# Side-chain swaps in a nanobody against an HPr domain-containing protein

The target was an HPr domain-containing protein from unclassified Candidatus Omnitrophota, or possibly one domain of it: MPIIKKKMIVKNKQGLHARPAAVFVQIANKFDARITVSCGKEQVNGKSIMGILMLGAEKESSIVIETDGEDAQLAMAELEKIVTKEEGL

The starting binder was a 123-residue nanobody: QVQLVESGGGLAQAGGSLRLSCAASGRYSSLKVAAWFRQPPGKEREFVAAGNLKRDSTYYADSVKGRFTISRDNAKNTVYLQMNSLKPEDTAVYYCAANTNLFELEASEFEYWGQGTQVTVSS

Predicted starting complex, target first:
């Protein structure tokens, strides 16, 4: 099973806070893959709302998403949409 | 390598306030997150609040949002829970917990726990 790591810039106007964080976690929980999000030296469980909020990634922050499992590629694609979409929706 | 001791519990009236403290000894600087959990009488332990010890990121359970505030004083190796507008349903044993990483933040996965302090809110 491939492990996928992808570095990206948070483009969402709200960063990974409030509603974008909730949407991220909701989407992440639909997948079986293990999901890890890193910002700087901090690493959190991407399926944990507390983890994502504790990470506190602001707009224009560089993050790394790691997905590990059979649906890892689909998970990465969906999560990247949340992070890199400039409009908070 | 970290020991947590809660204090500040006791009896309060509904609408009142209490401030809980969680004093940490040992390798406090290795801690990245602190949280408060509570166990109401006859119920399972539940999450209350969490705070990043390195940044100003916090998270609250819906039942306490707007009433409780988690804070820290890293110079004193202490985490606080300010509890305002107390309700009888806030009656519980309150536990301080802490972790050296942000990855596993479920109650069962916290590395360090205090022994708890009783908070009782009368109507």
């Amino acid at each position: 099973m491939p492990i996928i790591k992808k570095k990206m810039i948070v483009k969402n106007k709200q960063g990974l806070h409030a509603r974008p964080a909730a949407v991220f976690v909701q989407i992440a929980n639909k997948f079986d893959a293990r999901i890890t999000v890193s910002c700087g030296k901090e690493q959190v469980n991407g399926k944990s709302i507390m983890g994502i909020l504790m990470l506190g990634a602001e707009k224009e922050s560089s993050i790394v998403i790691e997905t590990d499992g059979e649906d890892a590629q689909l998970a990465m694609a969906e999560l990247e949409k949340i992070v890199t979409k400039e409009e908070g929706l | 390598q970290v020991q947590l001791v809660e204090s500040g519990g006791g009896l309060a009236q509904a609408g009142g306030s209490l401030r809980l403290s969680c004093a940490a000894s040992g390798r406090y600087s290795s801690l990245k997150v602190a949280a408060w959990f509570r166990q109401p009488p006859g119920k399972e332990r539940e999450f209350v609040a969490a705070g990043n010890l390195k940044r100003d990121s916090t998270y609250y359970a819906d039942s306490v949002k707007g009433r409780f505030t988690i804070s820290r004083d890293n110079a004193k190796n202490t985490v606080y829970l300010q509890m305002n507008s107390l309700k009888p349903e806030d009656t519980a044993v309150y536990y301080c917990a802490a972790n050296t990483n942000l990855f596993e933040l479920e109650a069962s996965e916290f590395e360090y726990w205090g022994q708890g302090t009783q908070v009782t809110v009368s109507s």

The site comprised a target strand (Glu42 to Asn45), a largely hydrophobic helix (Ile49 to Leu55) and the loop after it. The nanobody's binding loops CDR1 and CDR3 met the strand, while CDR2, CDR3 and framework Phe47 met the helix. Residues are numbered sequentially along each chain, not by an antibody scheme.

Binding was never measured, and all structures and outcomes were computed predictions. Each candidate was compared with the parent sequence, the best design up to that point.

## The strand and the end of the helix

The first candidate had leucine in place of Phe103, a CDR3 residue that lay against target Gln43, Val44 and Asn45. The predicted effect on binding was positive, and the swap was kept. Leucine retained the contacts with Gln43 and Val44 but lost Asn45. The contacts did not explain the gain, although a smaller, flexible side chain may have fitted the strand more easily.

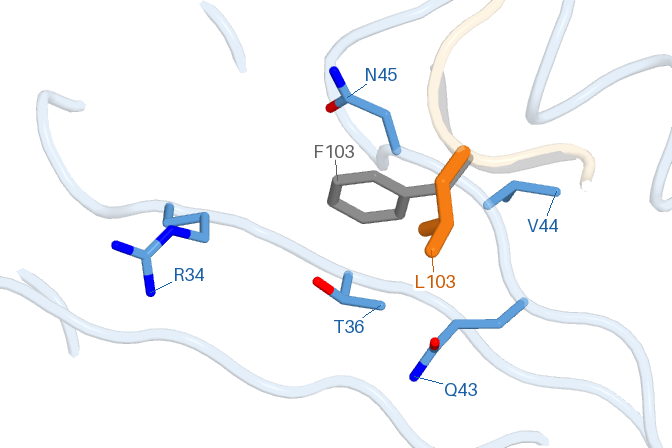
Leucine (orange) in place of binder Phe103 (gray), with target residues including Gln43, Val44 and Asn45 in blue. Only one of the repeated predictions is pictured each time, with dashes for its possible hydrogen bonds; the text follows the consensus of the predictions, so the two can differ.

In CDR2, leucine was put in place of Ser57, which touched target Met54. The prediction: a better binder, which became the parent sequence. Leu57 reached target Gly56 as well as Met54, and binder Arg55 gained a salt bridge with target Glu58. The larger hydrophobic side chain probably covered the methionine better, and the new charge pair may have helped.

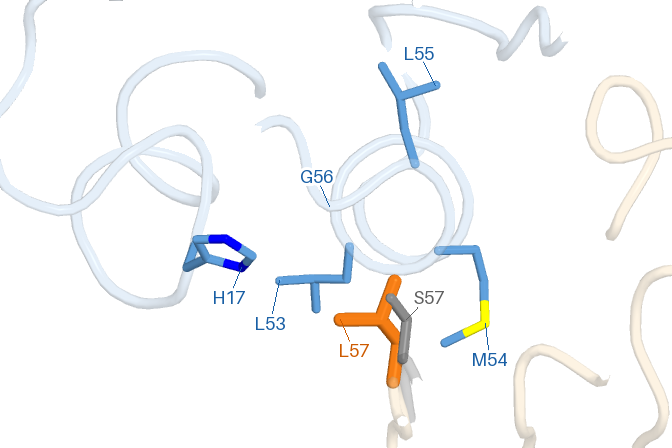
Leucine in place of binder Ser57, with target Met54, Leu55 and Gly56.

The next candidate combined asparagine in place of Arg55 with phenylalanine in place of Leu103. Besides pairing with target Glu58, the arginine had hydrogen-bonded to the backbone of target Leu55 and Gly56; the leucine had touched target Gln43 and Val44. Where these swaps were made, predicted affinity fell sharply, and neither was kept. Asn55 had no stable contact, while Phe103 regained target Asn45. Asparagine was probably too short to replace arginine, but its share of the loss was not isolated.

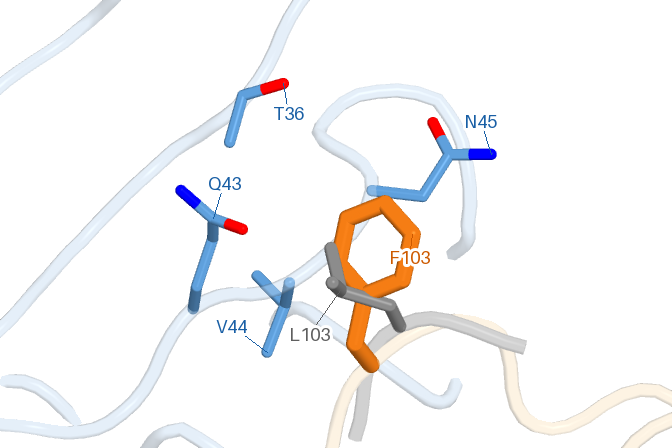
Phenylalanine in place of binder Leu103, with target Thr36, Gln43, Val44 and Asn45.

## Around target Glu42, Met50 and Met54

Proline in place of Lys32 was paired with valine in place of Leu105. The lysine had formed a salt bridge with target Glu42, and the leucine had rested on target Met50. Under these swaps, modelled affinity moved steeply downward, and the parent sequence stood. The binder could no longer be placed reliably on the target. A lost charge pair, a constrained CDR1 backbone or a shorter reach toward Met50 could each have contributed.

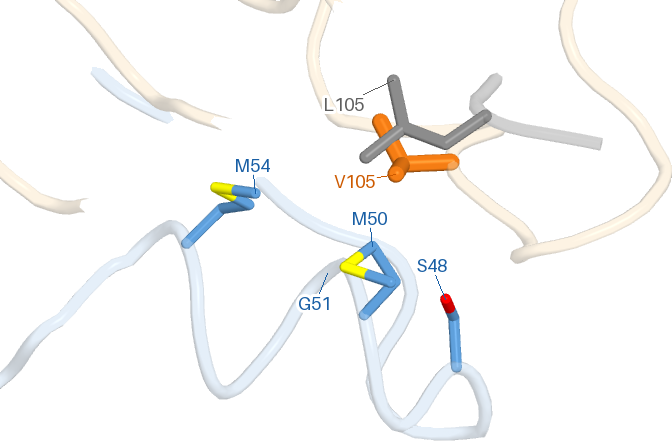
Valine in place of binder Leu105, with target Ser48, Met50, Gly51 and Met54.

Tryptophan was tried in place of Thr58, a CDR2 residue that only grazed target Met54. The binder bearing it was predicted to underperform the parent sequence and was dropped. Trp58 found no lasting contact, so its large ring apparently added bulk without adding to the interface.

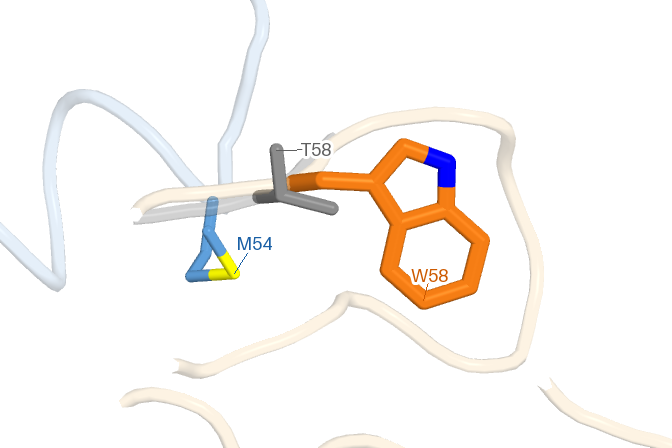
Tryptophan in place of binder Thr58, with target Met54.

Another candidate carried leucine in place of Val33 and phenylalanine in place of Gly51. Both binder residues had bordered target Met54, the valine in full contact and the glycine only marginally. The predicted effect on binding was strongly negative, and the pair was discarded. Those contacts persisted, but binder Ala50, Leu57 and Tyr59 lost touch with target Met50, Gly56 and Ile49, respectively. The added volume may have displaced CDR2.

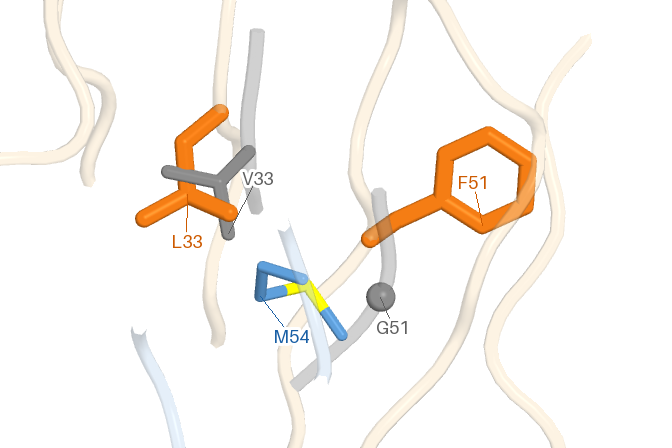
Leucine in place of binder Val33 and phenylalanine in place of binder Gly51, with target Met54.

## The edges of the interface

Glutamine in place of Arg55 came with asparagine in place of Leu103. The old residues had engaged target Leu55, Gly56 and Glu58, and target Gln43 and Val44, respectively. The computed result: a much worse binder, which was not retained. Gln55 merely brushed target Leu55 and Gly56, and Asn103 made only faint contact with the strand. The loss of a positive charge and of a hydrophobic contact may both have mattered.

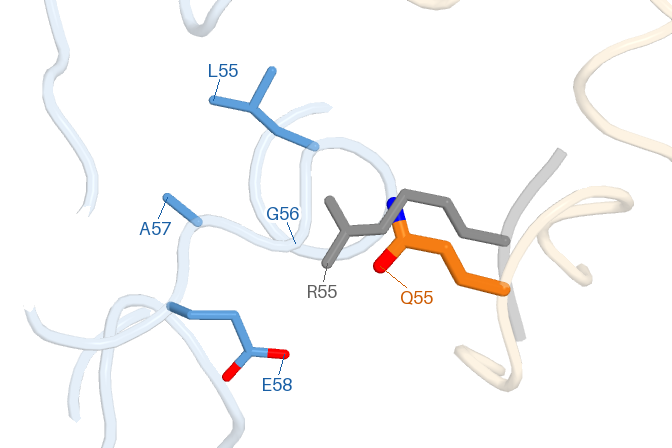
Glutamine in place of binder Arg55, with target Leu55, Gly56, Ala57 and Glu58.

In CDR3, asparagine was put in place of Glu104 and glutamate in place of Ala107. Neither old residue had touched the target consistently. Where both swaps were made, predicted affinity climbed, and both entered the parent sequence. The new residues also lacked steady contacts, leaving the gain unexplained. Relocating a negative charge might have altered the loop's shape or electrostatics, but neither swap could be credited alone.

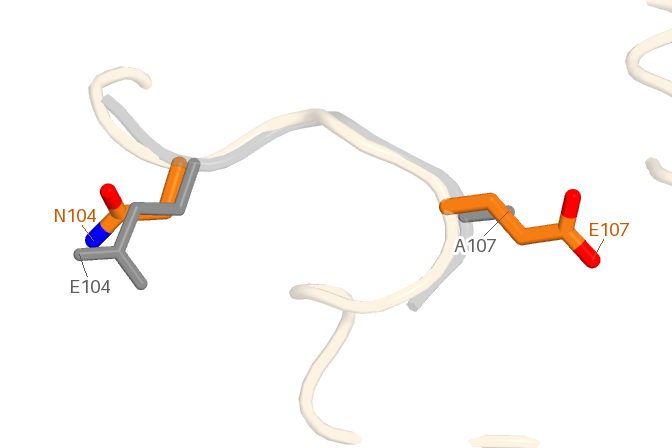
Asparagine in place of binder Glu104 and glutamate in place of binder Ala107, with no target residue near enough to draw.

Valine was then tried in place of Arg55, the binder's link to target Glu58 and to the backbone of target Leu55 and Gly56. Under this swap, computed affinity moved downward, so arginine stayed. Val55 made no persistent contact. This single change supported the inference that the position needed a long, positively charged hydrogen-bond donor.

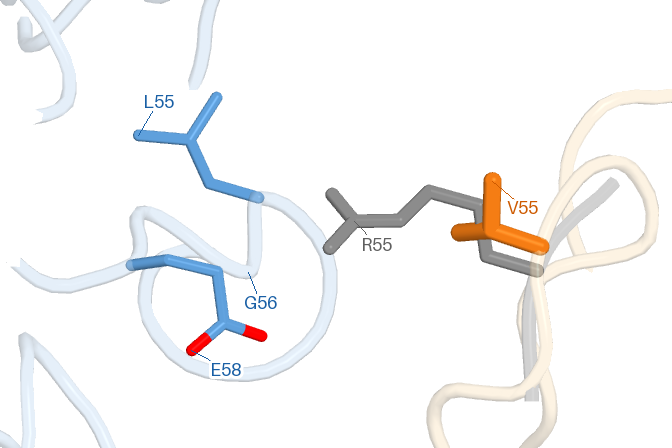
Valine in place of binder Arg55, with target Leu55, Gly56 and Glu58.

## CDR2 along the target helix

Tryptophan was placed at binder Gly51, which had lightly touched target Met54. The binder bearing it was predicted to fall far short of the parent sequence and was set aside. Trp51 still only skimmed Met54, while binder Ala50 lost target Met50 and binder Leu57 lost target Gly56. The same losses had appeared in the candidate containing Phe51, suggesting that a large ring here disturbed the seating of CDR2.

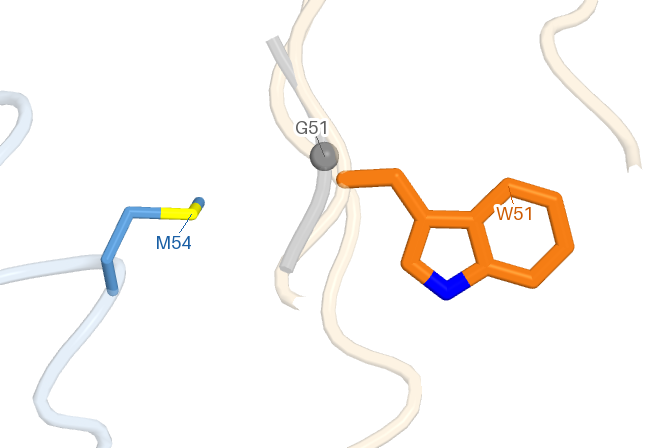
Tryptophan in place of binder Gly51, with target Met54.

Valine in place of Leu57 was combined with tryptophan in place of Tyr59. The leucine had contacted target Met54 and Gly56, and the tyrosine had covered target Ile49, Met50 and Leu53. The modelled effect on binding was negative, and neither swap was kept. Val57 lost Gly56, Trp59 kept the tyrosine's partners, and binder Leu105 gained target Met54. Valine's shorter reach or tryptophan's bulk could have been responsible.

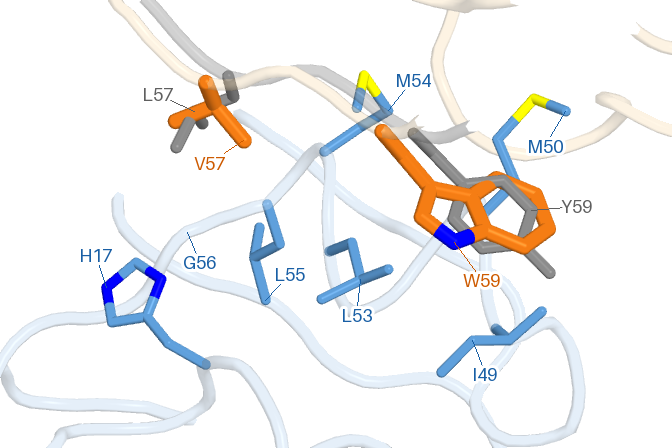
Tryptophan in place of binder Tyr59 and valine in place of binder Leu57, with target Ile49, Met50, Leu53, Met54 and Gly56.

The next candidate had aspartate in place of Asn52, which hydrogen-bonded to the backbone of target Met54. The prediction: a far worse binder, so asparagine remained. Asp52 scarcely met Met54. Binder Arg55 traded its bonds to target Gly56 and Glu58 for one to the Met54 backbone, binder Lys32 lost its packing against target Glu42, and binder Glu106 gained a hydrogen bond to target Ser48. Charged aspartate cannot donate a hydrogen bond to a backbone carbonyl, which probably prompted the rearrangement.

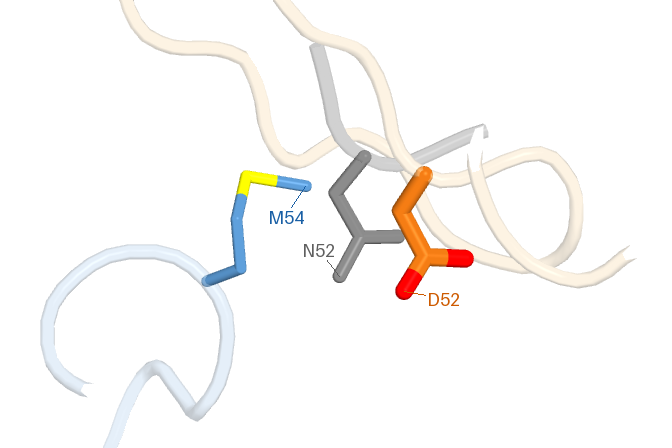
Aspartate in place of binder Asn52, with target Met54.

Asparagine in place of Arg55 was tried with aspartate in place of Leu57. Between them, the old residues had held target Met54, Leu55, Gly56 and Glu58. Where these swaps were made, expected affinity dropped steeply, and the candidate was rejected. No dependable bound arrangement emerged. Plausibly, removing a positive charge and adding a negative one was unfavorable beside the target's Glu58 and hydrophobic Met54.

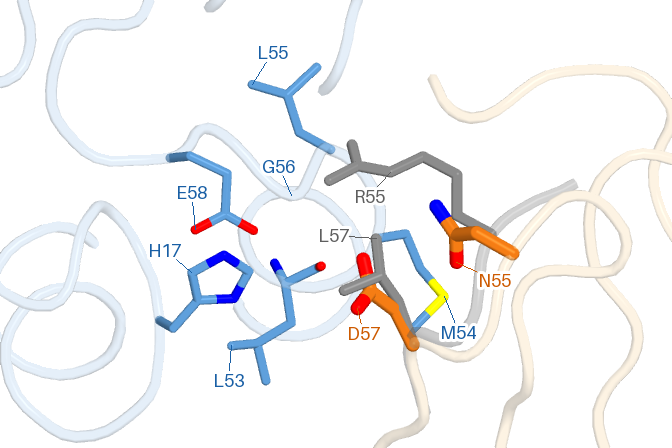
Aspartate in place of binder Leu57 and asparagine in place of binder Arg55, with target Met54, Leu55, Gly56 and Glu58.

Proline was put in place of Asp56, a CDR2 residue with no regular target partner. Under this swap, predicted affinity hardly moved, and the parent sequence was retained. Pro56 likewise formed no steady contact, and the loop apparently tolerated both its rigidity and the loss of charge.

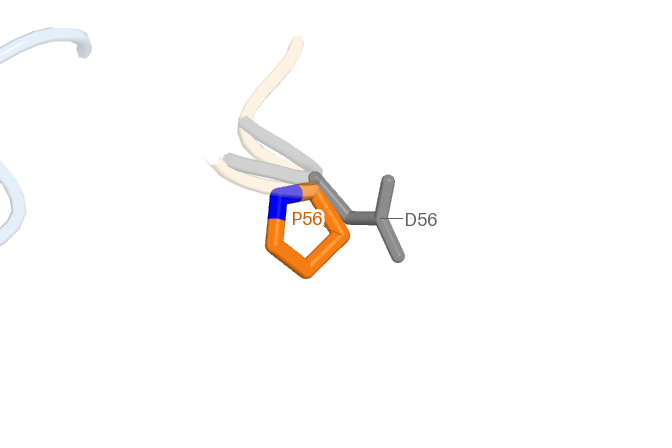
Proline in place of binder Asp56, with no target residue near enough to draw.

Histidine in place of Leu57 accompanied leucine in place of Phe110. Binder Leu57 had lain against target Met54 and Gly56, while Phe110 had grazed target Met50. The binder bearing both underperformed the parent sequence in the prediction and was dropped. His57 kept the leucine's contacts and hydrogen-bonded to the backbone of target Leu55, but binder Arg55 lost its salt bridge and Leu110 had no stable contact. Either loss may have outweighed the new bond.

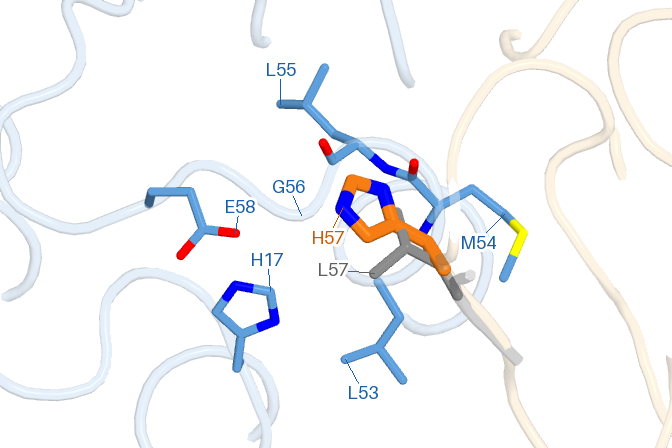
Histidine in place of binder Leu57, with target Met54, Leu55, Gly56 and Glu58.

## CDR3 against the target strand

Tyrosine was tried in place of Leu102, which bridged target Glu42 and Val44 on the strand and Met54 on the helix. The predicted effect on binding was strongly negative, and leucine stayed. Tyr102 lost Val44, and binder Leu57 lost target Gly56. The longer, rigid side chain probably fitted poorly between strand and helix.

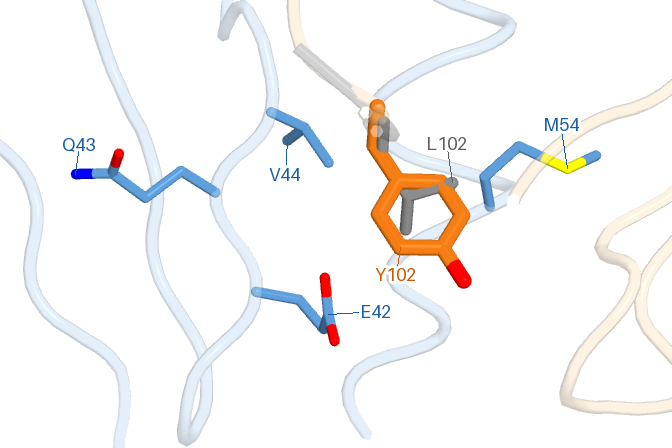
Tyrosine in place of binder Leu102, with target Glu42, Gln43, Val44 and Met54.

Phenylalanine in place of Leu103 was next examined alone. In this parent sequence, the leucine touched target Gln43 and Val44 and shared a backbone-to-backbone hydrogen bond with Gln43. The modelled outcome: a worse binder, which was not kept. Phe103 preserved all of these and added target Thr36 and Asn45. As in the first candidate, leucine was favored despite touching less of the target, for reasons the contacts did not reveal.

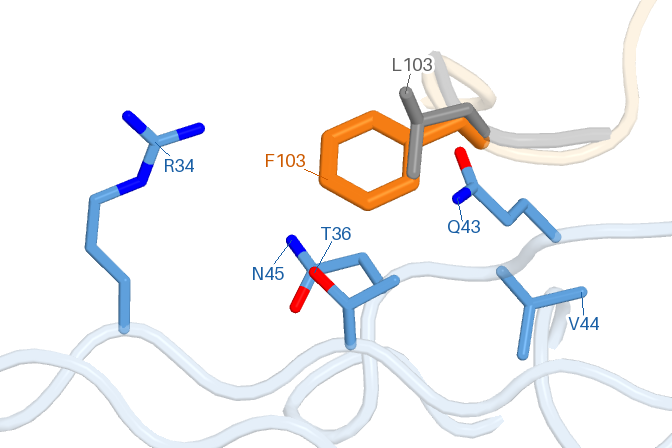
Phenylalanine in place of binder Leu103, with target Arg34, Thr36, Gln43, Val44 and Asn45.

## CDR2 beside the target methionines

Serine was put in place of binder Gly51, at the fringe of target Met54. Where this swap was made, predicted affinity was essentially preserved, and the parent sequence stood. Ser51 made the same marginal contact. The position seemed to have room for a small side chain, though not for an aromatic ring.

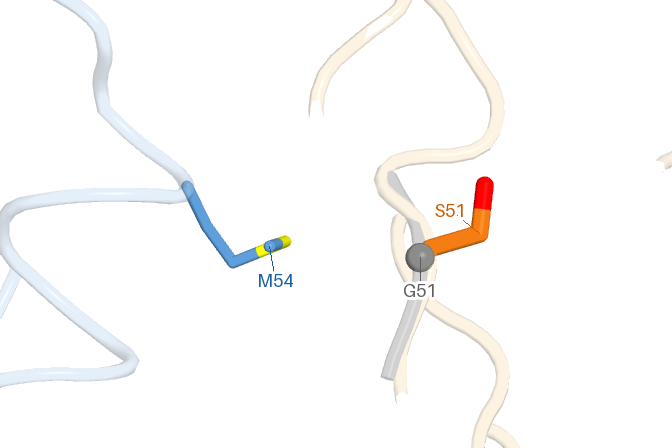
Serine in place of binder Gly51, with target Met54.

Valine in place of Ala50 was paired with arginine in place of Leu57. The alanine had touched target Met50, and the leucine target Met54 and Gly56. Under these swaps, computed affinity moved far downward, and neither was adopted. Val50 added target Met54, while Arg57 added target His17, a hydrogen bond to the Gly56 backbone and a salt bridge with target Glu58. These gains did not explain the decline. Crowding by the valine or repulsion between binder Arg55 and Arg57 may have contributed.

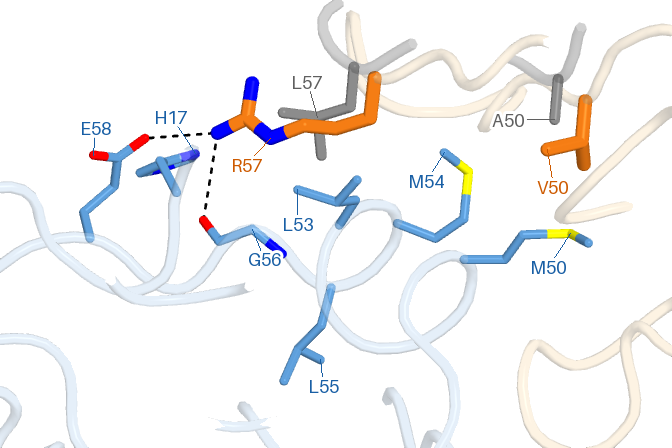
Arginine in place of binder Leu57 and valine in place of binder Ala50, with target His17, Met50, Met54, Gly56 and Glu58.

## The whole interface

The best design overall was: QVQLVESGGGLAQAGGSLRLSCAASGRYSSLKVAAWFRQPPGKEREFVAAGNLKRDLTYYADSVKGRFTISRDNAKNTVYLQMNSLKPEDTAVYYCAANTNLLNLEESEFEYWGQGTQVTVSS

It carried leucine in place of both Ser57 and Phe103, asparagine in place of Glu104 and glutamate in place of Ala107. It was predicted to bind far better than the starting nanobody, and its interface was modelled with moderate confidence.

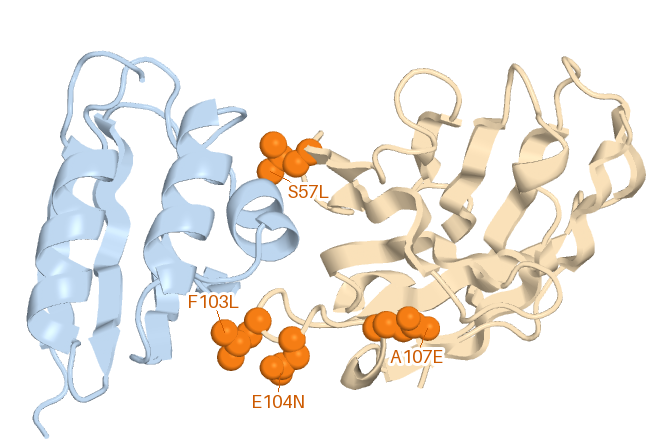
The final complex, with the target in pale blue, the binder in pale orange and the side chains that differ from the start as orange spheres.

At the end of the target helix, the predictions favored hydrogen-bond donors: binder Asn52 for the backbone of target Met54, and the long, positive Arg55 for the adjacent backbone and target Glu58. They favored medium-sized aliphatic side chains around Met54 and along the strand, where leucine surpassed serine at binder position 57 and aromatic residues at 102 and 103. Binder Phe47, Ala50, Tyr59 and Leu105 surrounded target Met50, and binder Lys32 paired with target Glu42, although none of these was varied alone. The swaps at binder 104 and 107 helped as a pair without steady target contact.

The predictions argued against a bulky residue at binder position 51, aspartate at 52, and a shorter, uncharged residue at 55. Extra contacts were no assurance of improvement, and the favored design combined a compact hydrophobic surface with intact CDR2 hydrogen bonds and both salt bridges.